# A nanobody against a ginger X8 domain

## The starting complex

The starting design was a 114-residue nanobody set against a largely helical face of an X8 domain-containing protein from Zingiber officinale. All structures and binding effects described here were predicted, and none was measured.

Target sequence: MSGKGPWCVANPNAQTEVLQANIDYVCGIVIGACGAIQEGASCYTTDIVRRASYPMNAYFYMYGHKDINCYFNGTGRIVHDDPGYGNCVYPS

Starting binder sequence: QVQLVESGGGLVQAGGSLRLSCAASGSISSMAIRGWYRQAPGKQRELVAAIYGGGGTPYADSVKGRFTLSRDNAKNTVYLQMNSLKPEDTAVYYCNVATTRAYWGQGTQVTVSS

Predicted starting complex, target first:
Amino acid sequence: MSGKGPWCVANPNAQTEVLQANIDYVCGIVIGACGAIQEGASCYTTDIVRRASYPMNAYFYMYGHKDINCYFNGTGRIVHDDPGYGNCVYPS
Amino acid sequence: QVQLVESGGGLVQAGGSLRLSCAASGSISSMAIRGWYRQAPGKQRELVAAIYGGGGTPYADSVKGRFTLSRDNAKNTVYLQMNSLKPEDTAVYYCNVATTRAYWGQGTQVTVSS
Repeated sequence: MSGKGPWCVANPNAQTEVLQANIDYVCGIVIGACGAIQEGASCYTTDIVRRASYPMNAYFYMYGHKDINCYFNGTGRIVHDDPGYGNCVYPS
Repeated sequence: QVQLVESGGGLVQAGGSLRLSCAASGSISSMAIRGWYRQAPGKQRELVAAIYGGGGTPYADSVKGRFTLSRDNAKNTVYLQMNSLKPEDTAVYYCNVATTRAYWGQGTQVTVSS
């Protein structure tokens, strides 16, 4: 059974360049956050919104899941519906 | 490769001010996120403030109104101005940046006496 949330995910209207900066930042500082989004892994996707959401959520939980941890220059949003899909399970 | 050097920490009485600096060497993208974190003894490291490529600067609730994050792109440096310091602000403060890998400063101690 997946977690009950909350989760931090990317806003679907966020600019690609900003979402890529979020990915780069989190993948650099949260060990293991980005293994799941590599090609062949359970959360791999070419959808930049989903691709950014997974590491943003990992960061959110690593640093205490406070509002500041989901700000990401206004591109993050808190959701209460499980953002997972297929075999992709988000940390919570 | 990037090196980060924090400075400006020290011992200060409650109500006082300190200005932390984080100077970066090497090339850093203008879109790179620069963060300030702190870790008090026995506590988890927490985000205090961050500055984003678009200029957004969020603050932790515990420091809003007292701390101000700014940057000087010509010097490749970010600053954390800490006013109205409280004993609860006592911690080692770290700056960071990350691209394909993480770069953290060595940390600078801030001690606020009551």

Numbering runs sequentially along each chain, without an antibody scheme. Target Tyr25 sat at the center, packing against binder Ile33, Asn96 and Ala98 and hydrogen-bonding to binder Tyr37 and Asn96. The binder's CDR1 loop reached target Glu17 and Val18, CDR2 covered target Ile68 and Tyr71 to Asn73, and CDR3 lay over target Gly28 and Ile29. Framework residues also contributed, including a salt bridge from binder Glu46 to target Lys66.

Each step made two changes to the template, the best binder so far. They were carried forward only if the variant outranked it.

## The helical face and its surroundings

Step 1 changed isoleucine 33 to valine and alanine 98 to valine. Both original residues packed on target Tyr25, and the alanine also met target Gly28. The pair was strongly disfavored by the calculation, and no reliable pose emerged. Shortening one side chain while branching the other may have spoiled the fit around the ring.

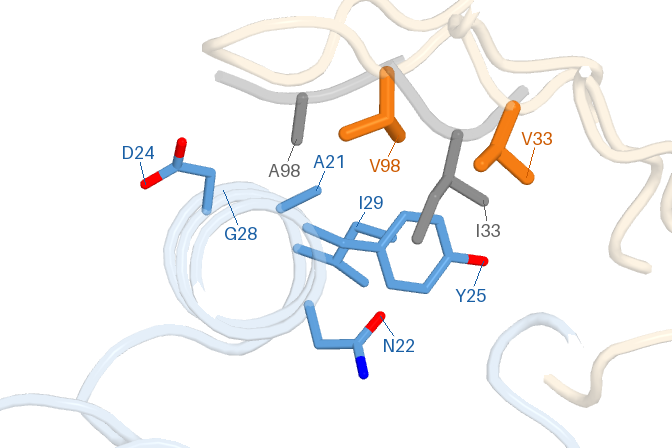
Changes to Val33 and Val98 near target Tyr25 and Gly28, with old side chains gray, new ones orange and target residues blue. In every panel, a dashed line is a polar contact in that particular model; a bond that most other predictions lack is treated as absent in the text.

In CDR2, step 2 took glycine 54 to serine and proline 58 to leucine. The glycine had grazed target Asn73, while the proline rested on target Ile68 and Tyr71. This was predicted to destabilize the complex greatly. The binder's placement became uncertain, perhaps because leucine needed more room than the compact proline ring.

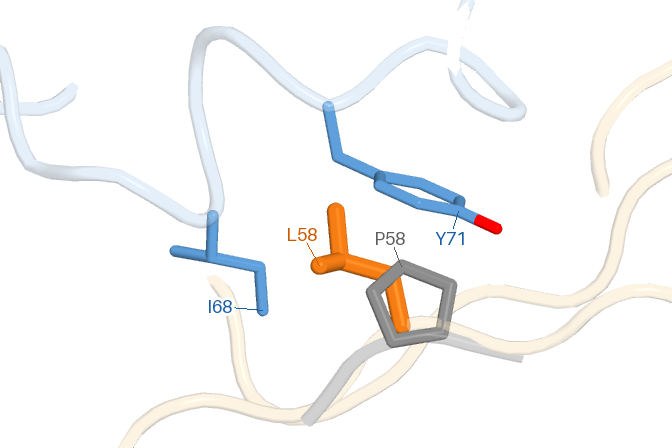
Proline 58 to leucine, overlaid on the template's pose beside target Ile68 and Tyr71.

Step 3 changed threonine 100 to glycine and arginine 101 to lysine in CDR3. The threonine had no steady contact, and the arginine only brushed target Gly28. The calculation favored this variant, which became the template. Gly100 formed a backbone-to-backbone hydrogen bond with target Asp24, while the one between binder Ala102 and target Gly28 disappeared. Lys101 still only brushed Gly28. Glycine's flexibility plausibly let the loop settle differently, although neither change was tested alone.

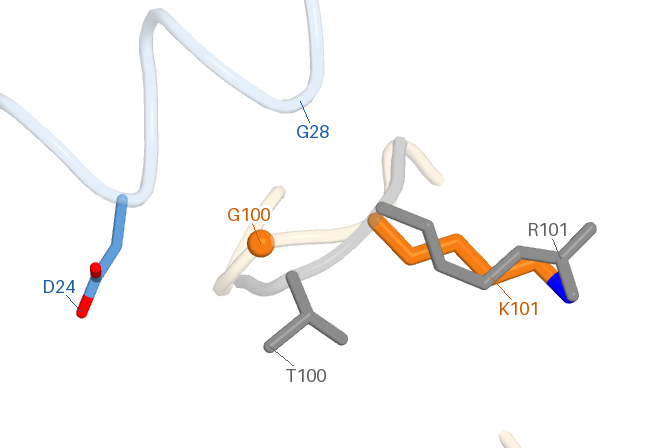
Changes to Gly100 and Lys101 beside target Asp24 and Gly28.

Step 4 paired tyrosine 52 to phenylalanine with lysine 101 to tyrosine. The original tyrosine packed on target Tyr71, Phe72 and Asn73, and the lysine lay lightly against target Gly28. A large destabilization was predicted, with no dependable binding mode. Either the missing hydroxyl or the new ring in CDR3 could have been responsible.

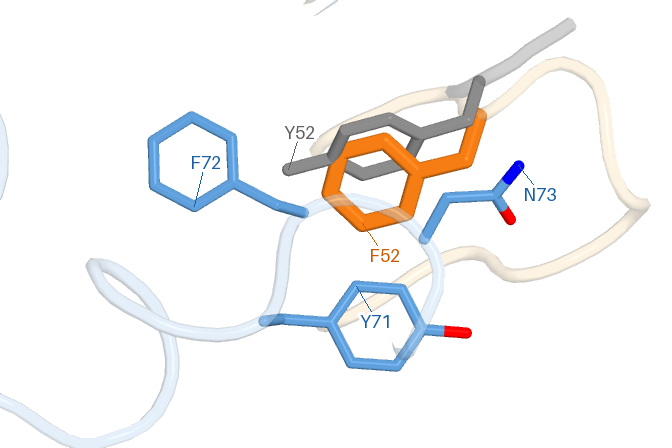
Tyrosine 52 to phenylalanine, overlaid on the template's pose near target Tyr71, Phe72 and Asn73.

Step 5 returned lysine 101 to arginine and changed alanine 102 to glycine. The lysine skimmed target Gly28, and the alanine packed on target Gly28 and Ile29. The calculation strongly disfavored the pair and gave no trustworthy pose. Since arginine had been compatible with the starting complex, suspicion fell more on the loss of alanine's methyl group.

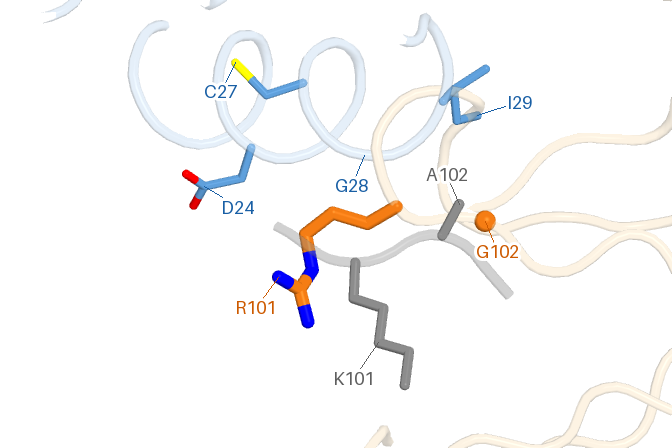
Changes to Arg101 and Gly102, overlaid on the template's pose near target Gly28 and Ile29.

Step 6 changed methionine 31 to tyrosine and isoleucine 33 to arginine in CDR1. In the template, the methionine covered target Glu17, Val18 and Ala21, and the isoleucine met target Tyr25. These changes were predicted to be highly destabilizing. No clear pose remained; a rigid ring and a long, charged side chain may have suited these packing sites poorly.

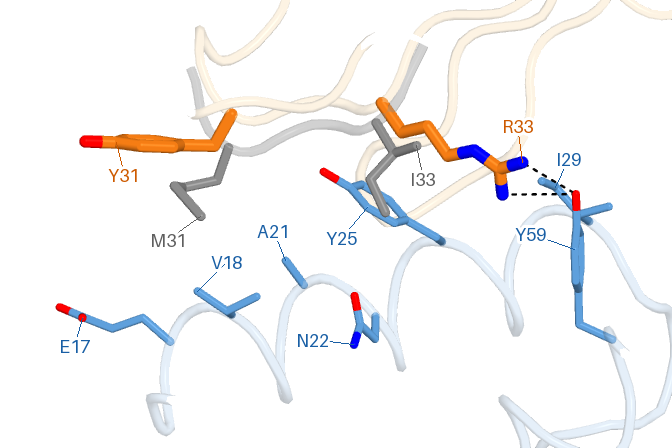
Changes to Tyr31 and Arg33 near target Glu17, Val18, Ala21 and Tyr25.

## CDR2 and its CDR3 partners

Step 7 combined tyrosine 52 to histidine with tyrosine 59 to phenylalanine. The former lay on target Tyr71 to Asn73, while the latter just reached target Ile68. Strongly disfavored by the calculation, the variant could not be placed with confidence. Histidine's smaller, more polar ring may have covered the patch less well.

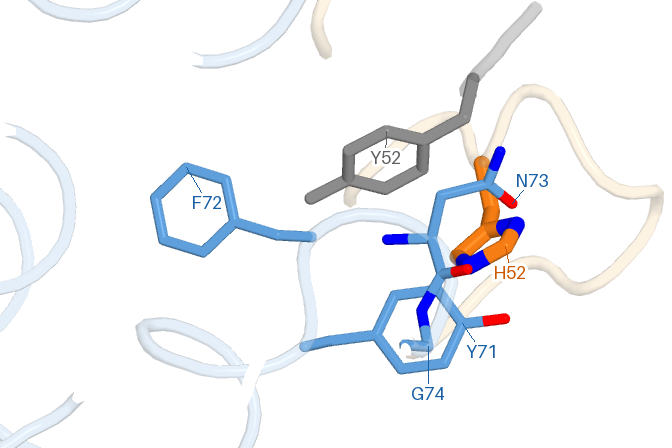
Tyrosine 52 to histidine, overlaid on the template's pose near target Tyr71, Phe72 and Asn73.

In step 8, the changes were tyrosine 52 to valine and alanine 102 to tyrosine. These residues had packed on target Tyr71 to Asn73 and on target Gly28 and Ile29, respectively. The complex was predicted to be much less stable, and its geometry was unresolved. Valine probably left one patch uncovered, while tyrosine may have crowded the other.

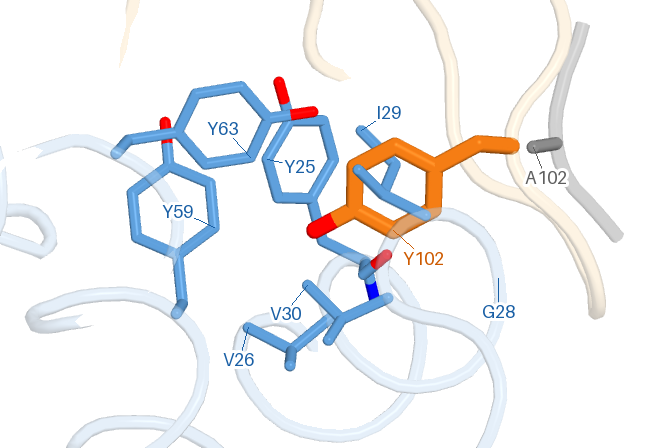
Alanine 102 to tyrosine, overlaid on the template's pose near target Tyr25, Gly28 and Ile29.

Step 9 changed glycine 54 to threonine, at the light contact with target Asn73, and proline 58 to glutamine, over target Ile68 and Tyr71. The calculation disfavored this by a wide margin. Yet Thr54 hydrogen-bonded to target Asn73, and Gln58 bonded to the backbone of target Ile68 while packing on Tyr71. The contacts did not explain the result, though polar groups must give up water to form such bonds, which can cancel the gain.

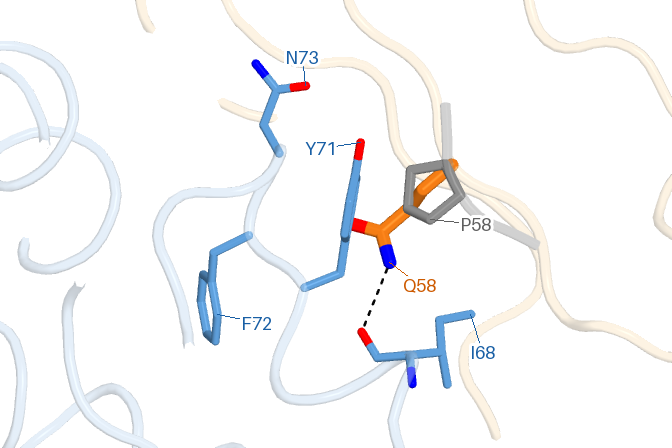
Proline 58 to glutamine among target Ile68, Tyr71, Phe72 and Asn73.

Step 10 again took tyrosine 52 to phenylalanine, over target Tyr71 to Asn73, now with threonine 99 to tyrosine, where the threonine grazed target Asp24. The prediction was a severe destabilization, without a credible pose. Phenylalanine had now fared badly with two different partners, suggesting a role for the hydroxyl, although both partners added bulk to CDR3.

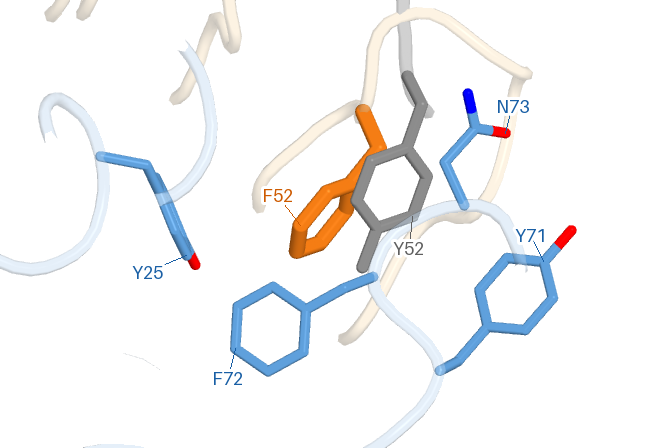
Tyrosine 52 to phenylalanine near target Tyr25, Tyr71, Phe72 and Asn73.

Step 11 changed proline 58 to tyrosine and tyrosine 59 to isoleucine. The proline sat on target Ile68 and Tyr71, with its neighbor at the edge of Ile68. This combination was heavily disfavored by the calculation and left the docking uncertain. An aromatic ring may have been too large for position 58.

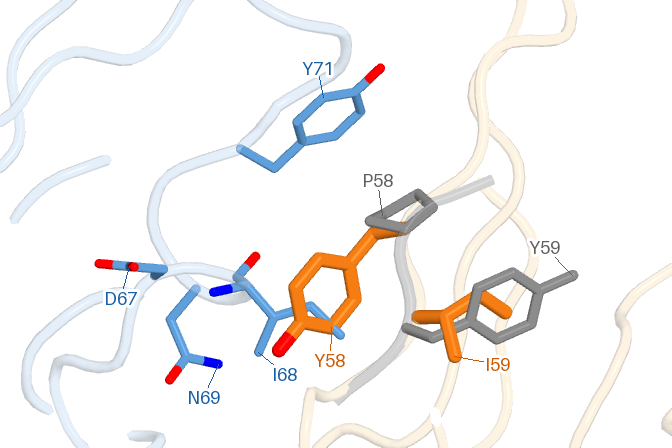
Changes to Tyr58 and Ile59, overlaid on the template's pose near target Ile68 and Tyr71.

Step 12 made the changes tyrosine 59 to histidine and threonine 99 to aspartate. The old residues had only marginal contacts, with target Ile68 and Asp24 respectively. The pair was predicted to destabilize the complex sharply, and no firm pose was found. Asp99 may have been repelled by the like charge of target Asp24.

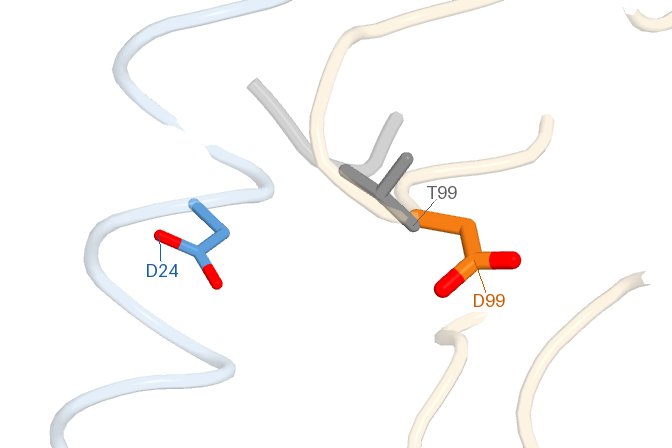
Threonine 99 to aspartate, overlaid on the template's pose beside target Asp24.

Step 13 took proline 58 to phenylalanine, at the contact with target Ile68 and Tyr71, and tyrosine 59 to serine, at the fringe of Ile68. The calculation came out strongly against the variant, whose placement was unreliable. Crowding at position 58 was again plausible, but binder Tyr59 might also have supported the loop's shape.

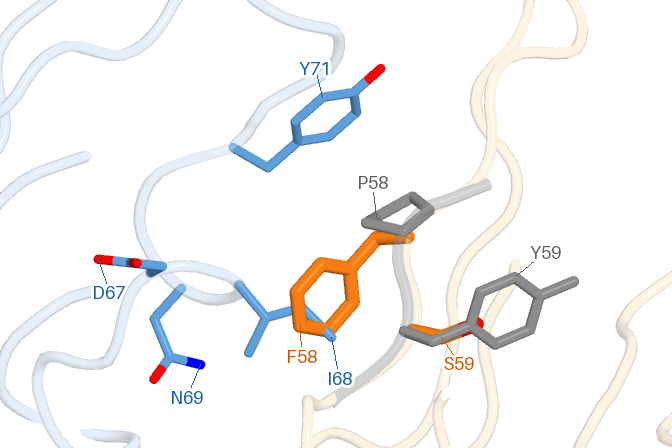
Changes to Phe58 and Ser59, overlaid on the template's pose near target Ile68 and Tyr71.

## Around target Tyr25

Step 14 changed isoleucine 33 to tyrosine and asparagine 96 to aspartate. Both had packed on target Tyr25, and the asparagine also hydrogen-bonded to it. A major loss of stability was predicted, with no convincing pose. The center of the interface probably had little tolerance for extra bulk or a partly buried charge.

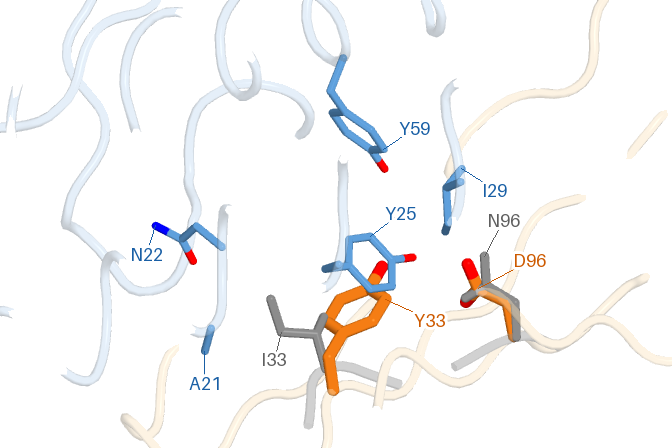
Changes to Tyr33 and Asp96, overlaid on the template's pose near target Asn22, Tyr25 and Ile29.

Step 15 changed methionine 31 to glycine and alanine 98 to glycine. The methionine had packed on target Glu17, Val18 and Ala21, and the alanine on target Tyr25, Gly28 and Ile29. The variant was disfavored by the calculation. It kept a pose, but Gly31 only skimmed target Ala21, and Gly98 only skimmed target Asp24 and Tyr25. Lost nonpolar packing was the likely cost.

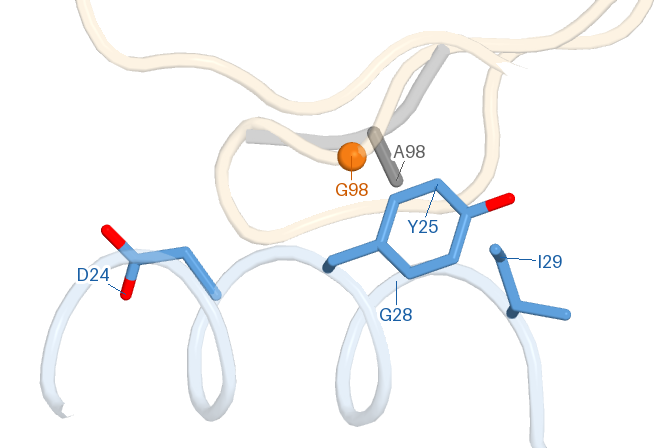
Alanine 98 to glycine near target Asp24, Tyr25, Gly28 and Ile29.

## Around target Tyr71 and Asn73

Step 16 joined tyrosine 52 to aspartate with lysine 101 to tyrosine. The original residues had covered target Tyr71 to Asn73 and brushed target Gly28, respectively. The changes were predicted to destabilize the complex greatly, leaving no well-defined pose. A short, charged side chain was probably a poor substitute for a ring, though Tyr101 was also suspect.

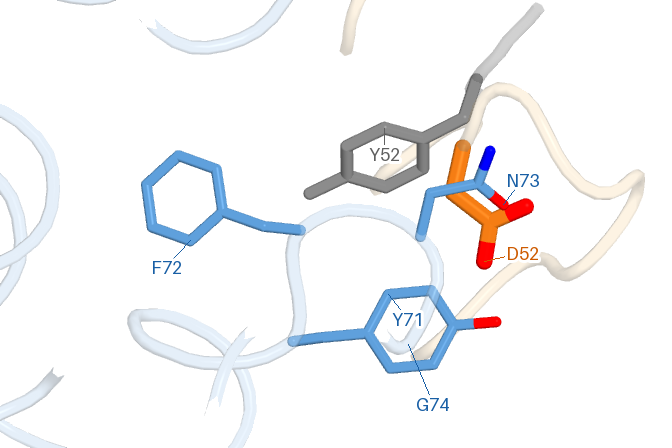
Tyrosine 52 to aspartate, overlaid on the template's pose near target Tyr71, Phe72 and Asn73.

Step 17 changed glycine 54 to leucine and proline 58 to serine. The glycine had grazed target Asn73, and the proline had packed on target Ile68 and Tyr71. This pair was predicted to stabilize the complex, and the variant became the template. Leu54 lightly touched target Gln15, Val18 and Asn73, while Ser58 packed on Tyr71 alone. Leucine may have extended the interface while serine stayed small enough to fit, but such modest contacts did not settle which change helped.

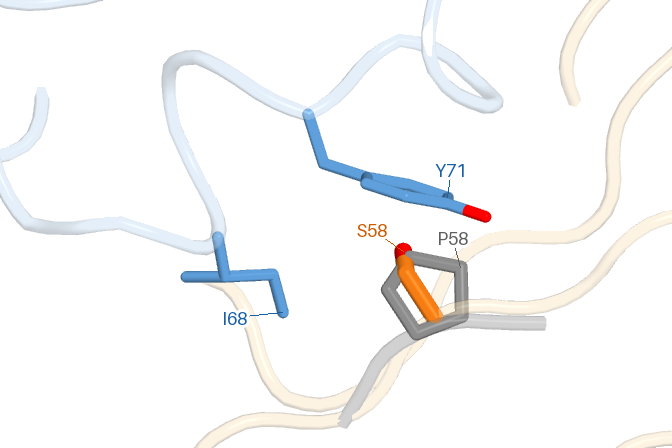
Proline 58 to serine beside target Ile68 and Tyr71.

Step 18 changed tyrosine 52 to tryptophan, over target Tyr71 to Asn73, and alanine 102 to arginine, over target Gly28 and Ile29. The calculation strongly disfavored the result and could not place it reliably. Both replacements were larger and may have overfilled their sites.

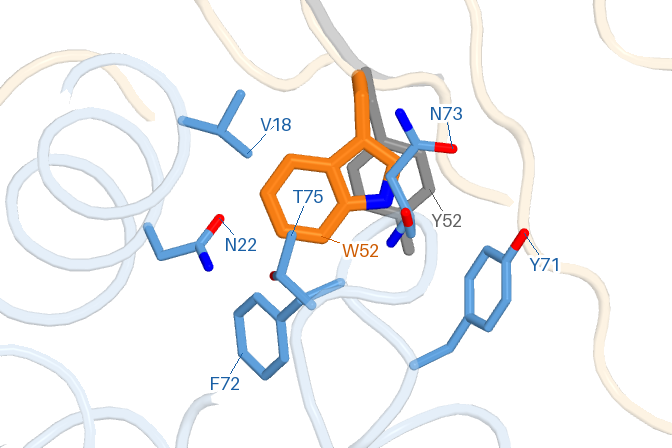
Tyrosine 52 to tryptophan, overlaid on the template's pose near target Tyr71, Phe72 and Asn73.

## What the target's surface called for

The best design came from step 17 and carried Leu54, Ser58, Gly100 and Lys101. It was strongly favored over the starting design by the calculation, with a confidently predicted interface.

Final binder sequence: QVQLVESGGGLVQAGGSLRLSCAASGSISSMAIRGWYRQAPGKQRELVAAIYGLGGTSYADSVKGRFTLSRDNAKNTVYLQMNSLKPEDTAVYYCNVATGKAYWGQGTQVTVSS

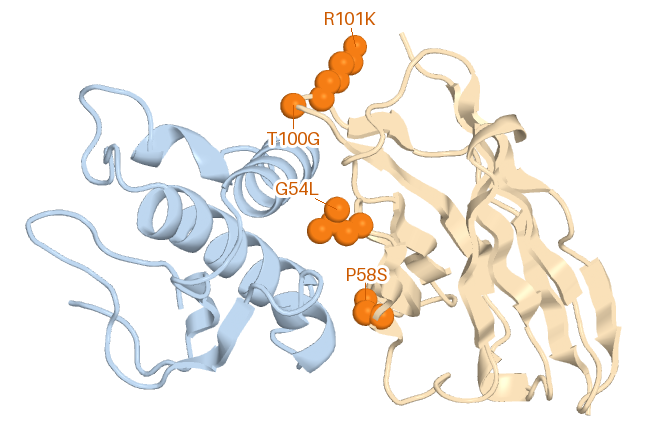
The final complex, with the target pale blue, the binder pale orange and side chains differing from the start as orange spheres.

Because changes came in pairs, preferences at single positions remained inferences. The predictions favored surrounding target Tyr25 with the binder's aliphatic Ile33, small Ala98 and neutral, hydrogen-bonding Asn96, and covering target Glu17 and Val18 with the flexible, nonpolar Met31. Binder Tyr37, Glu46 and Leu47 supplied hydrogen bonds, a salt bridge and packing, but were never varied.

In CDR2, the predictions favored tyrosine at 52, where every replacement belonged to a strongly disfavored variant, and a compact residue at 58, best as serine alongside leucine at 54. In CDR3, they favored glycine at 100, bonded to the backbone of target Asp24, together with lysine at 101, and alanine at 102 against target Gly28 and Ile29. They argued against large side chains at 58, 101 rings, bulk at 102, charge beside target Tyr25, an acid near target Asp24, replacing binder Tyr59, and trimming packing residues to glycine.